# Pairing a minibinder with an exposed strand of RimP

How does a small protein grip a surface of strand backbone, hydrophobic patches and scattered charges? Every polar group it buries gives up water and needs a new partner, while the side chains must fit between neighboring helices and loops. Here that surface belongs to ribosome maturation factor RimP from Streptococcus pneumoniae, and the binder has 80 residues.

Target sequence: MDAIATIVELVREVVEPVIEAPFELVDIEYGKIGSDMILSIFVDKPEGITLNDTADLTEIISPVLDTIKPDPFPEQYFLEITSPGLERPLKTKDAVAGAVGKYIHVGLYQAIDKQKVFEGTLLAFEEDELTMEYMDKTRKKTVQIPYSLVSKARLAVKL

Starting binder: SNEKVLIFTLALKNLKTGRELASVRLFVDEDGNVFLEVEYEGRRGMREALDILRFAIRQYREFAEEFREAIRVVERALAQ

Backbone model:
């Protein structure tokens, strides 16, 4: 297990217990953007996270990160608490199944119909195969994508 | 009502202390209006806020003008 995966596991162990209903811990990411390190805690709530909610989340999450012993972070980092709402990552088959009916973005390891990216409505996810409806210029088209070809998937905003 | 929905809260975690001196939060509403909140404690907090805002420009390019405006305000306050 690499150092990033280890940090994410340690963070999940202390953060997940303090994220209670109506909030949901959606994901944890740790990585580099340019020369900066960022720890991203993805939290969601039905109807969205409002102004009133955010003070409590920071006050709850930030201190529990300091309880991890020994300190797993090699350097200072930005702590991001964010709602993935419009662009939630779909990192598992269950997450993809839950996105049926929603507008999604899918990146592929190999092209289908000369495209490595599809963005559109997920019509179905059956037998490990995504069926998506997308726009090719002015025409609606449908594509079937084996899950094994999916390099990344996320919710998307329809333009 | 026109409910404001959180996009992010950002803070800088210092390896030597367990206490952040600044935070930056961004909300949007149904109409696409942006509400940026910058909080800080003292002059050290103002410097942290600037670091966070400069990071935010790289992470959230779609809100870069809002962050640049906030940077100008904090820099003016820090210069006093």
């Amino acid at each position: 297990m690499d150092a990033i995966a280890t940090i994410v596991e340690l963070v999940r162990e202390v953060v997940e217990p303090v994220i209670e209903a109506p909030f949901e811990l959606v994901d944890i990411e740790y990585g580099k953007i340019g020369s900066d390190m960022i720890l991203s805690i993805f939290v969601d709530k039905p109807e969205g996270i409002t102004l009133n909610d955010t003070a409590d989340l920071t006050e709850i999450i930030s201190p529990v990160l300091d309880t991890i012993k020994p300190d797993p972070f090699p350097e200072q980092y930005f702590l991001e608490i964010t709602s993935p709402g419009l662009e939630r990552p779909l990192k598992t088959k269950d997450a993809v199944a839950g996105a049926v009916g929603k507008y999604i973005h899918v990146g592929l390891y190999q092209a289908i119909d000369k495209q490595k990216v599809f963005e559109g409505t997920l019509l179905a996810f059956e037998e490990d195969e995504l069926t998506m409806e997308y726009m090719d210029k002015t025409r609606k088209k449908t594509v079937q994508i084996p899950y094994s070809l999916v390099s990344k998937a996320r919710l998307a905003v329809k333009l | 009502s026109n409910e404001k929905v959180l996009i992010f809260t950002l803070a800088l975690k210092n390896l030597k202390t367990g206490r952040e001196l600044a935070s930056v939060r961004l909300f949007v509403d149904e109409d696409g209006n942006v509400f940026l909140e910058v909080e800080y404690e003292g002059r050290r907090g103002m410097r942290e806020a600037l670091d966070i805002l400069r990071f935010a420009i790289r992470q959230y390019r779609e809100f870069a003008e809002e962050f640049r405006e906030a940077i100008r305000v904090v820099e003016r306050a820090l210069a006093q």

All structures and binding outcomes here are computed, not measured. Each candidate makes replacements in the parent sequence, the best binder so far, and is compared with it.

## 1. What do p.Lys4Leu and p.Ile7Ala do?

Binder loop residue Lys4 grazes target Ile49, Thr50 and Leu51. Ile7, in the binder's first strand, hydrogen-bonds through its backbone to target Thr82.

Result: Predicted binding is greatly reduced, and the parent sequence stays. No reliable pose emerges, so contacts cannot explain the loss.

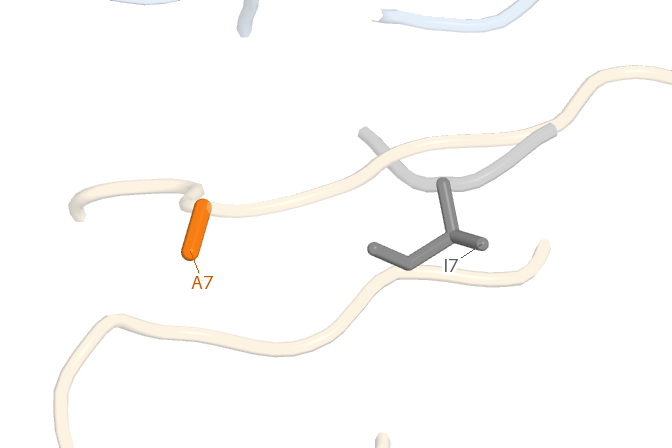
The p.Ile7Ala site, with the old binder overlaid on the new pose, shows the old side chain gray and the new orange, with no target residue (otherwise blue) near enough to draw. Here and below, any dashes link polar atoms that lie close in one sampled model; the text follows the consensus of the predictions, so the two can differ.

## 2. What follows from p.Lys13Ser and p.Glu20Gln?

The binder's first-strand Lys13 forms a salt bridge with target Asp66, hydrogen-bonds to Ser62, pairs backbones with Tyr77 and rests against Tyr77 and Leu79. Binder loop residue Glu20 also bonds to target Ser62.

Result: This candidate underperforms badly in silico and is dropped. Gln20 keeps its bond, but Ser13 retains only target Tyr77, and the pose shifts. Losing lysine's reach and charge is the likely cause.

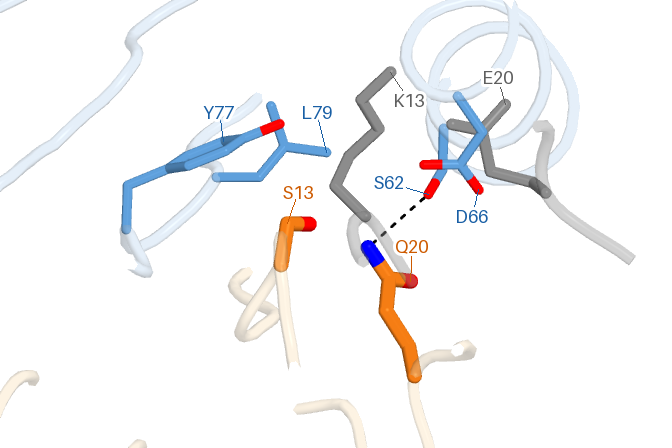
Replacements p.Lys13Ser and p.Glu20Gln appear with target Ser62, Asp66, Tyr77 and Leu79.

## 3. How do p.Ile7Ala, p.Phe8Leu and p.Gln59Arg fare?

In the binder's first strand, Ile7 bonds to target Thr82, which Phe8 only brushes. Binder helix residue Gln59 hydrogen-bonds to target Glu80.

Result: Predicted binding is improved, and all three carry forward. In a shifted pose, Ala7 nestles against target Ile49 and Thr50 and pairs backbones with Ser83. Leu8 meets target Thr82, and Arg59 forms a salt bridge with target Glu80. Longer strand pairing and matched charges may both help. Ala7 also appears in candidate 1, so context evidently matters.

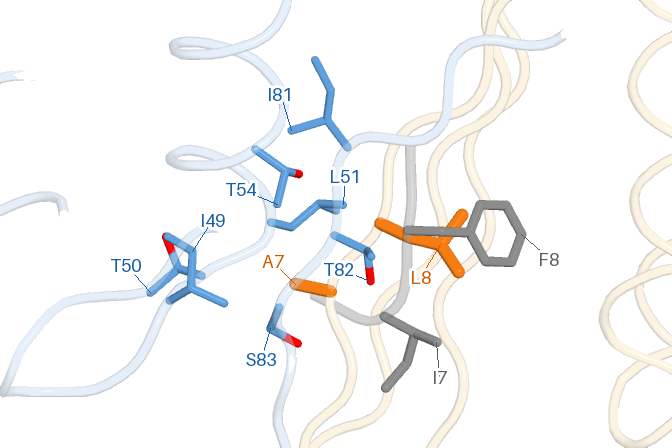
Replacements p.Ile7Ala and p.Phe8Leu appear with target Ile49, Thr50, Thr82 and Ser83.

## 4. What about p.Leu12Lys and p.Phe27Ser?

The binder's first-strand Leu12 lies against target Gln76 and Phe78, and its second-strand Phe27 against target Thr50 and Leu51.

Result: Predicted binding is essentially unchanged, and neither is kept. Lys12 still touches target Phe78 and Ser27 target Leu51. Lysine's hydrocarbon stem may partly stand in for leucine.

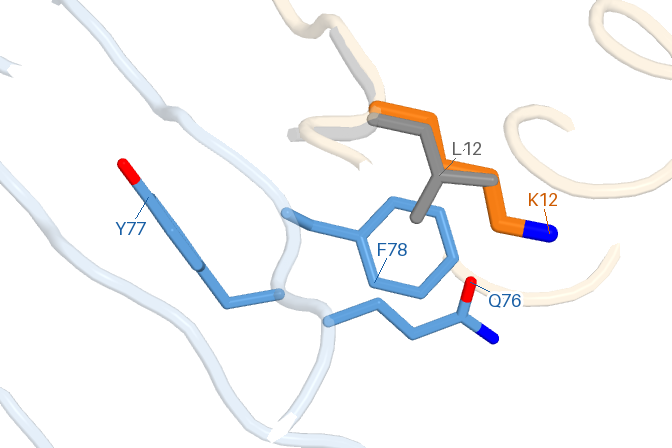
Replacement p.Leu12Lys appears with target Gln76, Tyr77 and Phe78.

## 5. What comes of p.Asp51Glu and p.Arg61Pro?

Asp51, in the binder's helix, scarcely reaches target Phe78. Binder loop residue Arg61 has no lasting target partner.

Result: The predicted effect is slightly positive, and both join the parent sequence. Glu51 hydrogen-bonds to target Gln76, plausibly because it is one carbon longer, while Pro61 makes no steady contact.

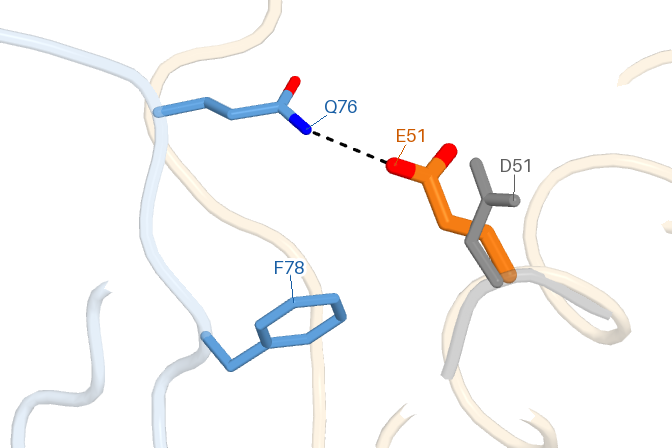
Replacement p.Asp51Glu appears with target Gln76 and Phe78.

## 6. Where do p.Lys4Leu and p.Arg25Gly lead?

Binder Lys4 now lacks a steady contact, while Arg25, in the binder's second strand, leans on target Leu51 and Ala55.

Result: The pair is predicted to stabilize the complex and is retained. Leu4 finds target Leu86, Gly25 hardly meets the target, and binder Leu15 gains a backbone bond with target Glu75. The hydrophobic contact and added pairing probably help, though neither replacement is tested alone.

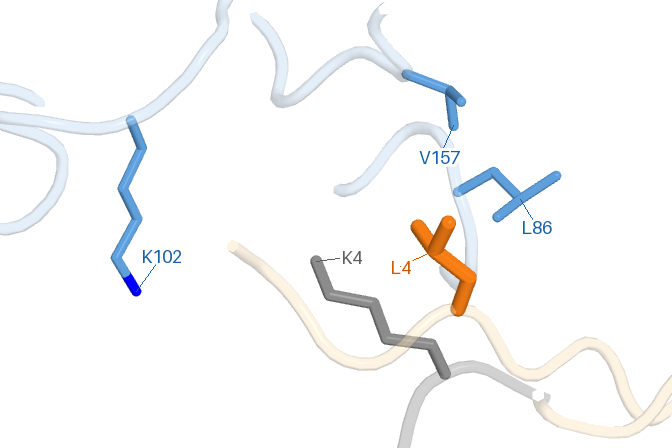
Replacement p.Lys4Leu appears with target Leu86, Lys102 and Val157.

## 7. What happens with p.Ala7Thr and p.Glu37Phe?

Binder Ala7 contacts target Ile49, Thr50 and Ser83. Glu37, in the binder's third strand, rests on target Leu51.

Result: The predicted effect is about neutral, so the parent sequence stands. Thr7 adds a hydrogen bond to target Ile49, and Phe37 still meets target Leu51, which binder Phe27 releases. Gains and losses may cancel.

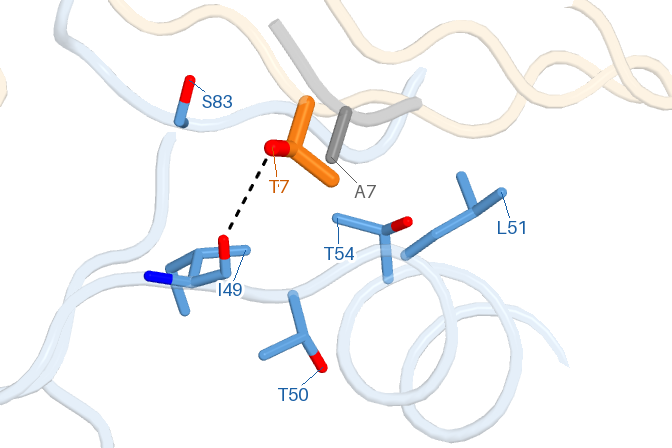
Replacement p.Ala7Thr appears with target Ile49, Thr50, Leu51 and Ser83.

## 8. How does the complex respond to p.Ala7Phe and p.Ala11Lys?

Binder Ala7 sits beside target Ile49 and Thr50. Further along the same binder strand, Ala11 pairs backbones with target Leu79.

Result: The candidate roughly matches the parent sequence in silico and is set aside. Phe7 reaches target Thr54, Leu57 and Ile81, and Lys11 touches target Ser62. However, the pose shifts and binder Leu8 and Thr9 lose contacts, perhaps offsetting the extra packing.

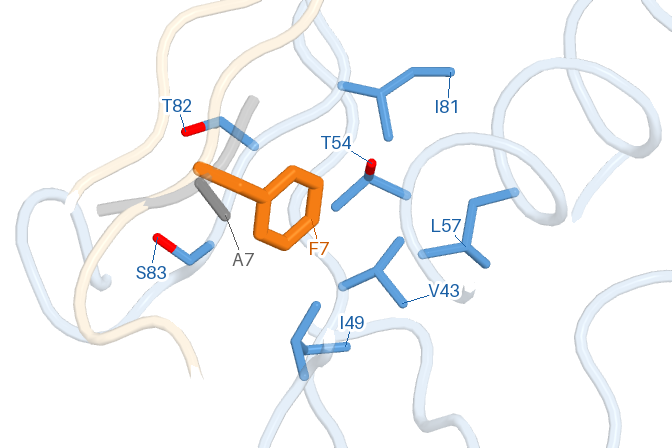
Replacement p.Ala7Phe appears with target Ile49, Thr54, Leu57 and Ile81.

## 9. What do p.Ala7Leu, p.Leu12Phe and p.Asn14Tyr bring?

Along the binder's first strand, Ala7 touches target Ile49 and Thr50, Leu12 covers target Gln76 and Phe78, and Asn14 hydrogen-bonds to that glutamine.

Result: The predicted effect is strongly negative, and none is kept. Leu7 and Phe12 touch more of the target, but Tyr14 loses the hydrogen bond, and binder Leu15 unpairs from target Glu75. The combined bulk may disturb how the strand sits.

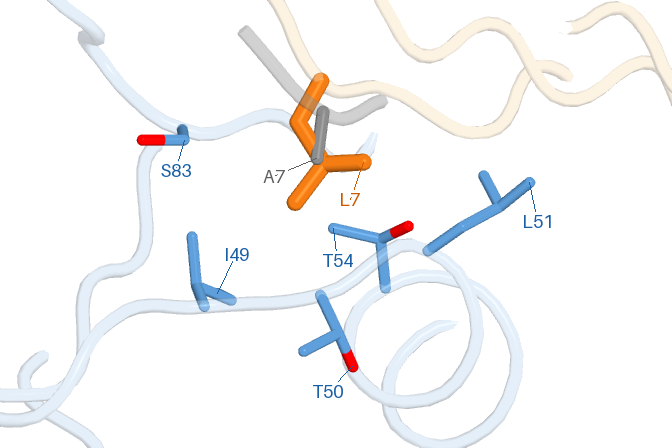
Replacement p.Ala7Leu appears with target Ile49, Thr50, Leu51 and Thr54.

## 10. What should we expect from p.Leu8Ile, p.Leu12Val and p.Glu20Pro?

Binder Leu8 rests on target Thr82, Leu12 on target Gln76 and Phe78, and Glu20 bonds to target Ser62.

Result: Predicted binding is reduced, leaving the parent sequence in place. Val12 keeps its partners, but Ile8 and Pro20 nearly lose touch as the pose shifts. Isoleucine's branch near the backbone may fit poorly, and proline cannot supply glutamate's side-chain hydrogen bond.

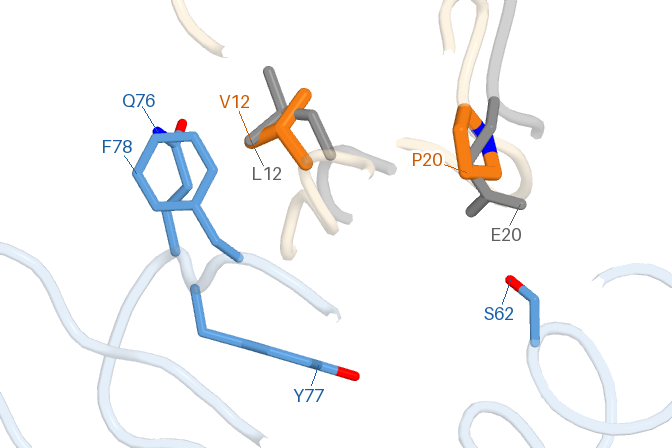
Replacements p.Leu12Val and p.Glu20Pro appear with target Ser62, Gln76 and Phe78.

## 11. How do p.Leu4Met and p.Ala7Ser compare?

Binder Leu4 lies against target Leu86, and binder Ala7 against target Ile49 and Thr50.

Result: Predicted binding is about unchanged, and neither carries forward. Met4 preserves the contact, while Ser7 adds hydrogen bonds to target Thr50, Leu51 and Thr54. These may only repay the cost of taking a hydroxyl out of water.

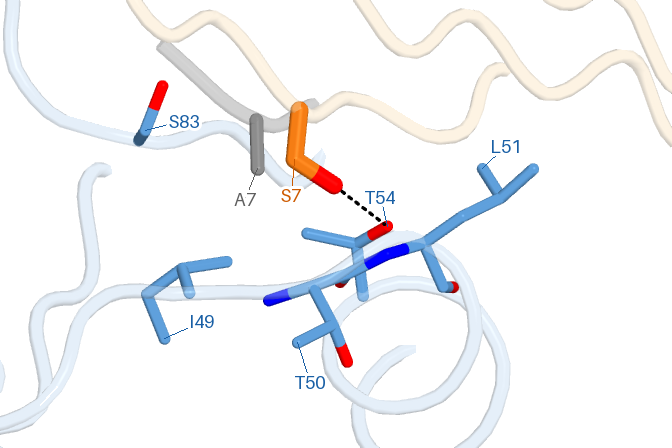
Replacement p.Ala7Ser appears with target Ile49, Thr50, Leu51 and Thr54.

## 12. What follows from p.Leu8Ile, p.Lys16Glu and p.Phe35Glu?

Binder Leu8 touches target Thr82, and binder loop residue Lys16 forms a salt bridge with target Glu75. The binder's third-strand Phe35 has no steady target partner.

Result: The set is predicted to destabilize the complex and is dropped. Glu16 loses the bridge, possibly through repulsion, and Glu35 merely skims target Leu51. Ile8 again loosens in a shifted pose, making it a suspect, though it is never tested alone.

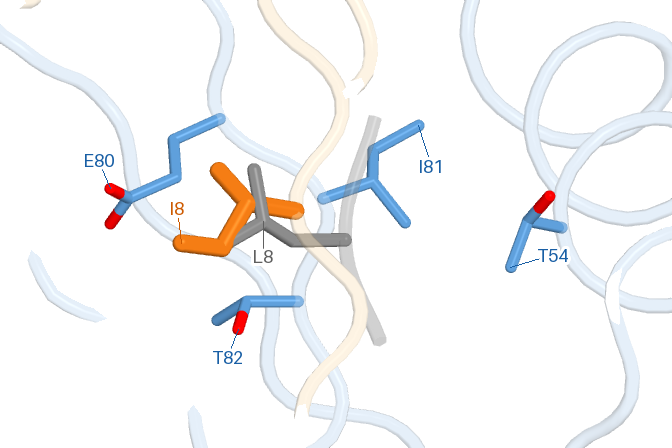
Replacement p.Leu8Ile appears with target Glu80, Ile81 and Thr82.

## 13. What about p.Thr9Met, p.Leu12Met and p.Asn14His?

The binder's first-strand Thr9 hydrogen-bonds to target helix residues Thr54 and Ala55. Binder Leu12 contacts target Gln76 and Phe78, and Asn14 bonds to that glutamine.

Result: This candidate underperforms in silico, so the parent sequence remains. Met12 and His14 preserve their contacts. Met9 keeps its packing and backbone pairing but has no hydroxyl for the helix, which may explain the decline.

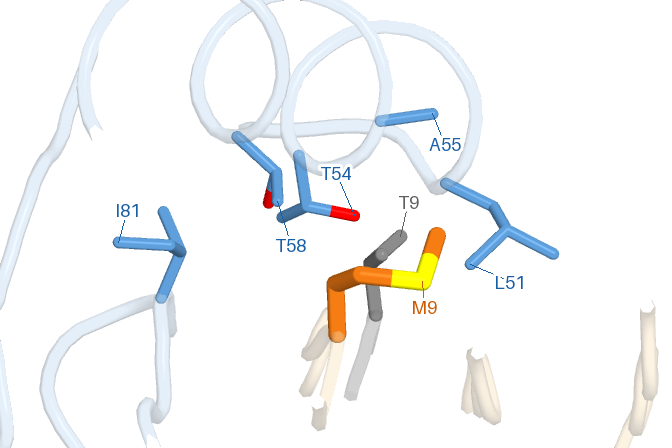
Replacement p.Thr9Met appears with target Thr54, Ala55, Thr58 and Ile81.

## 14. How do p.Leu12His, p.Leu15Arg and p.Tyr60His fare?

Binder Leu12 covers target Gln76 and Phe78. In the binder's loops, Leu15 pairs with target Glu75, and Tyr60 both touches and hydrogen-bonds to target Glu80.

Result: The predicted effect is roughly neutral, and none is adopted. His12 bonds to target Gln76, His60 keeps its bond, and Arg15 gains salt bridges with target Asp66 and Asp71. Competition from water may leave those bridges worth little.

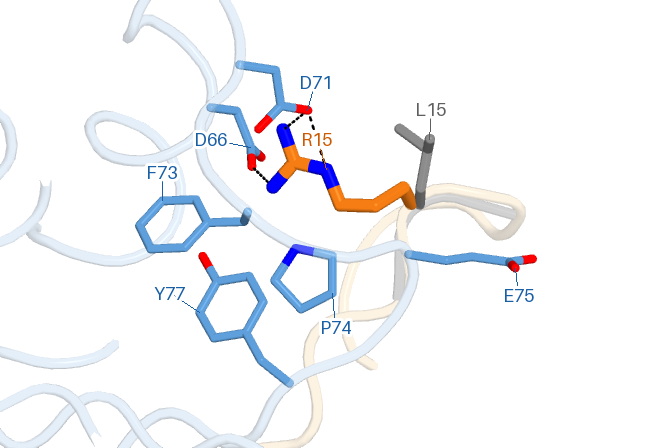
Replacement p.Leu15Arg appears with target Asp66, Asp71 and Glu75.

## What does RimP want from a binder?

Candidate 6 is the best overall and far outperforms the start in silico, with a confidently predicted interface.

Final binder: SNELVLALTLALKNLKTGRELASVGLFVDEDGNVFLEVEYEGRRGMREALEILRFAIRRYPEFAEEFREAIRVVERALAQ

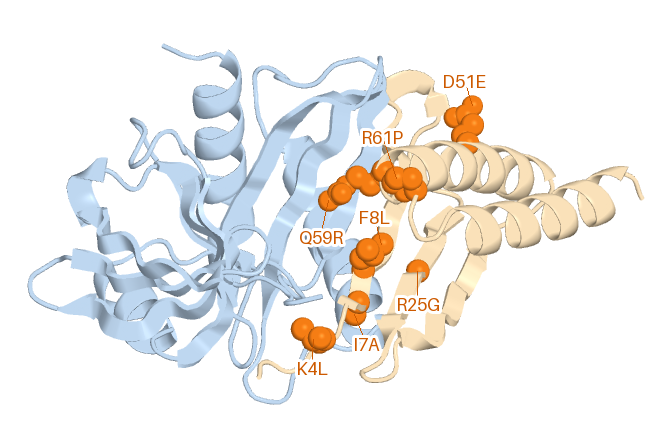
The final complex shows the target pale blue, the binder pale orange and side chains that differ from the start as orange spheres.

The predictions favor a binder strand whose positions 7, 9, 11 and 13 pair backbones with target Ser83, Ile81, Leu79 and Tyr77. Along it, they favor leucine at 8, a small hydroxyl-bearing side chain at 9 and a long cation at 13. Alanine suffices at binder position 7, and position 12 accepts some variety.

Around that strand, the favored binder places a hydrophobic residue at 4 against target Leu86, and Phe55 against target Ile33, Ile38 and Phe78. Its Lys16, Arg58 and Arg59 meet the target's acidic Glu75, Asp36 and Glu80, respectively.

Because replacements come in groups, the warnings are inferences. In the binder, the predictions disfavor shortening Lys13, isoleucine at 8, methionine at 9 and simultaneous bulk at 7, 12 and 14, and possibly an acid at 16 or proline at 20. Extra contacts alone do not ensure better predicted binding.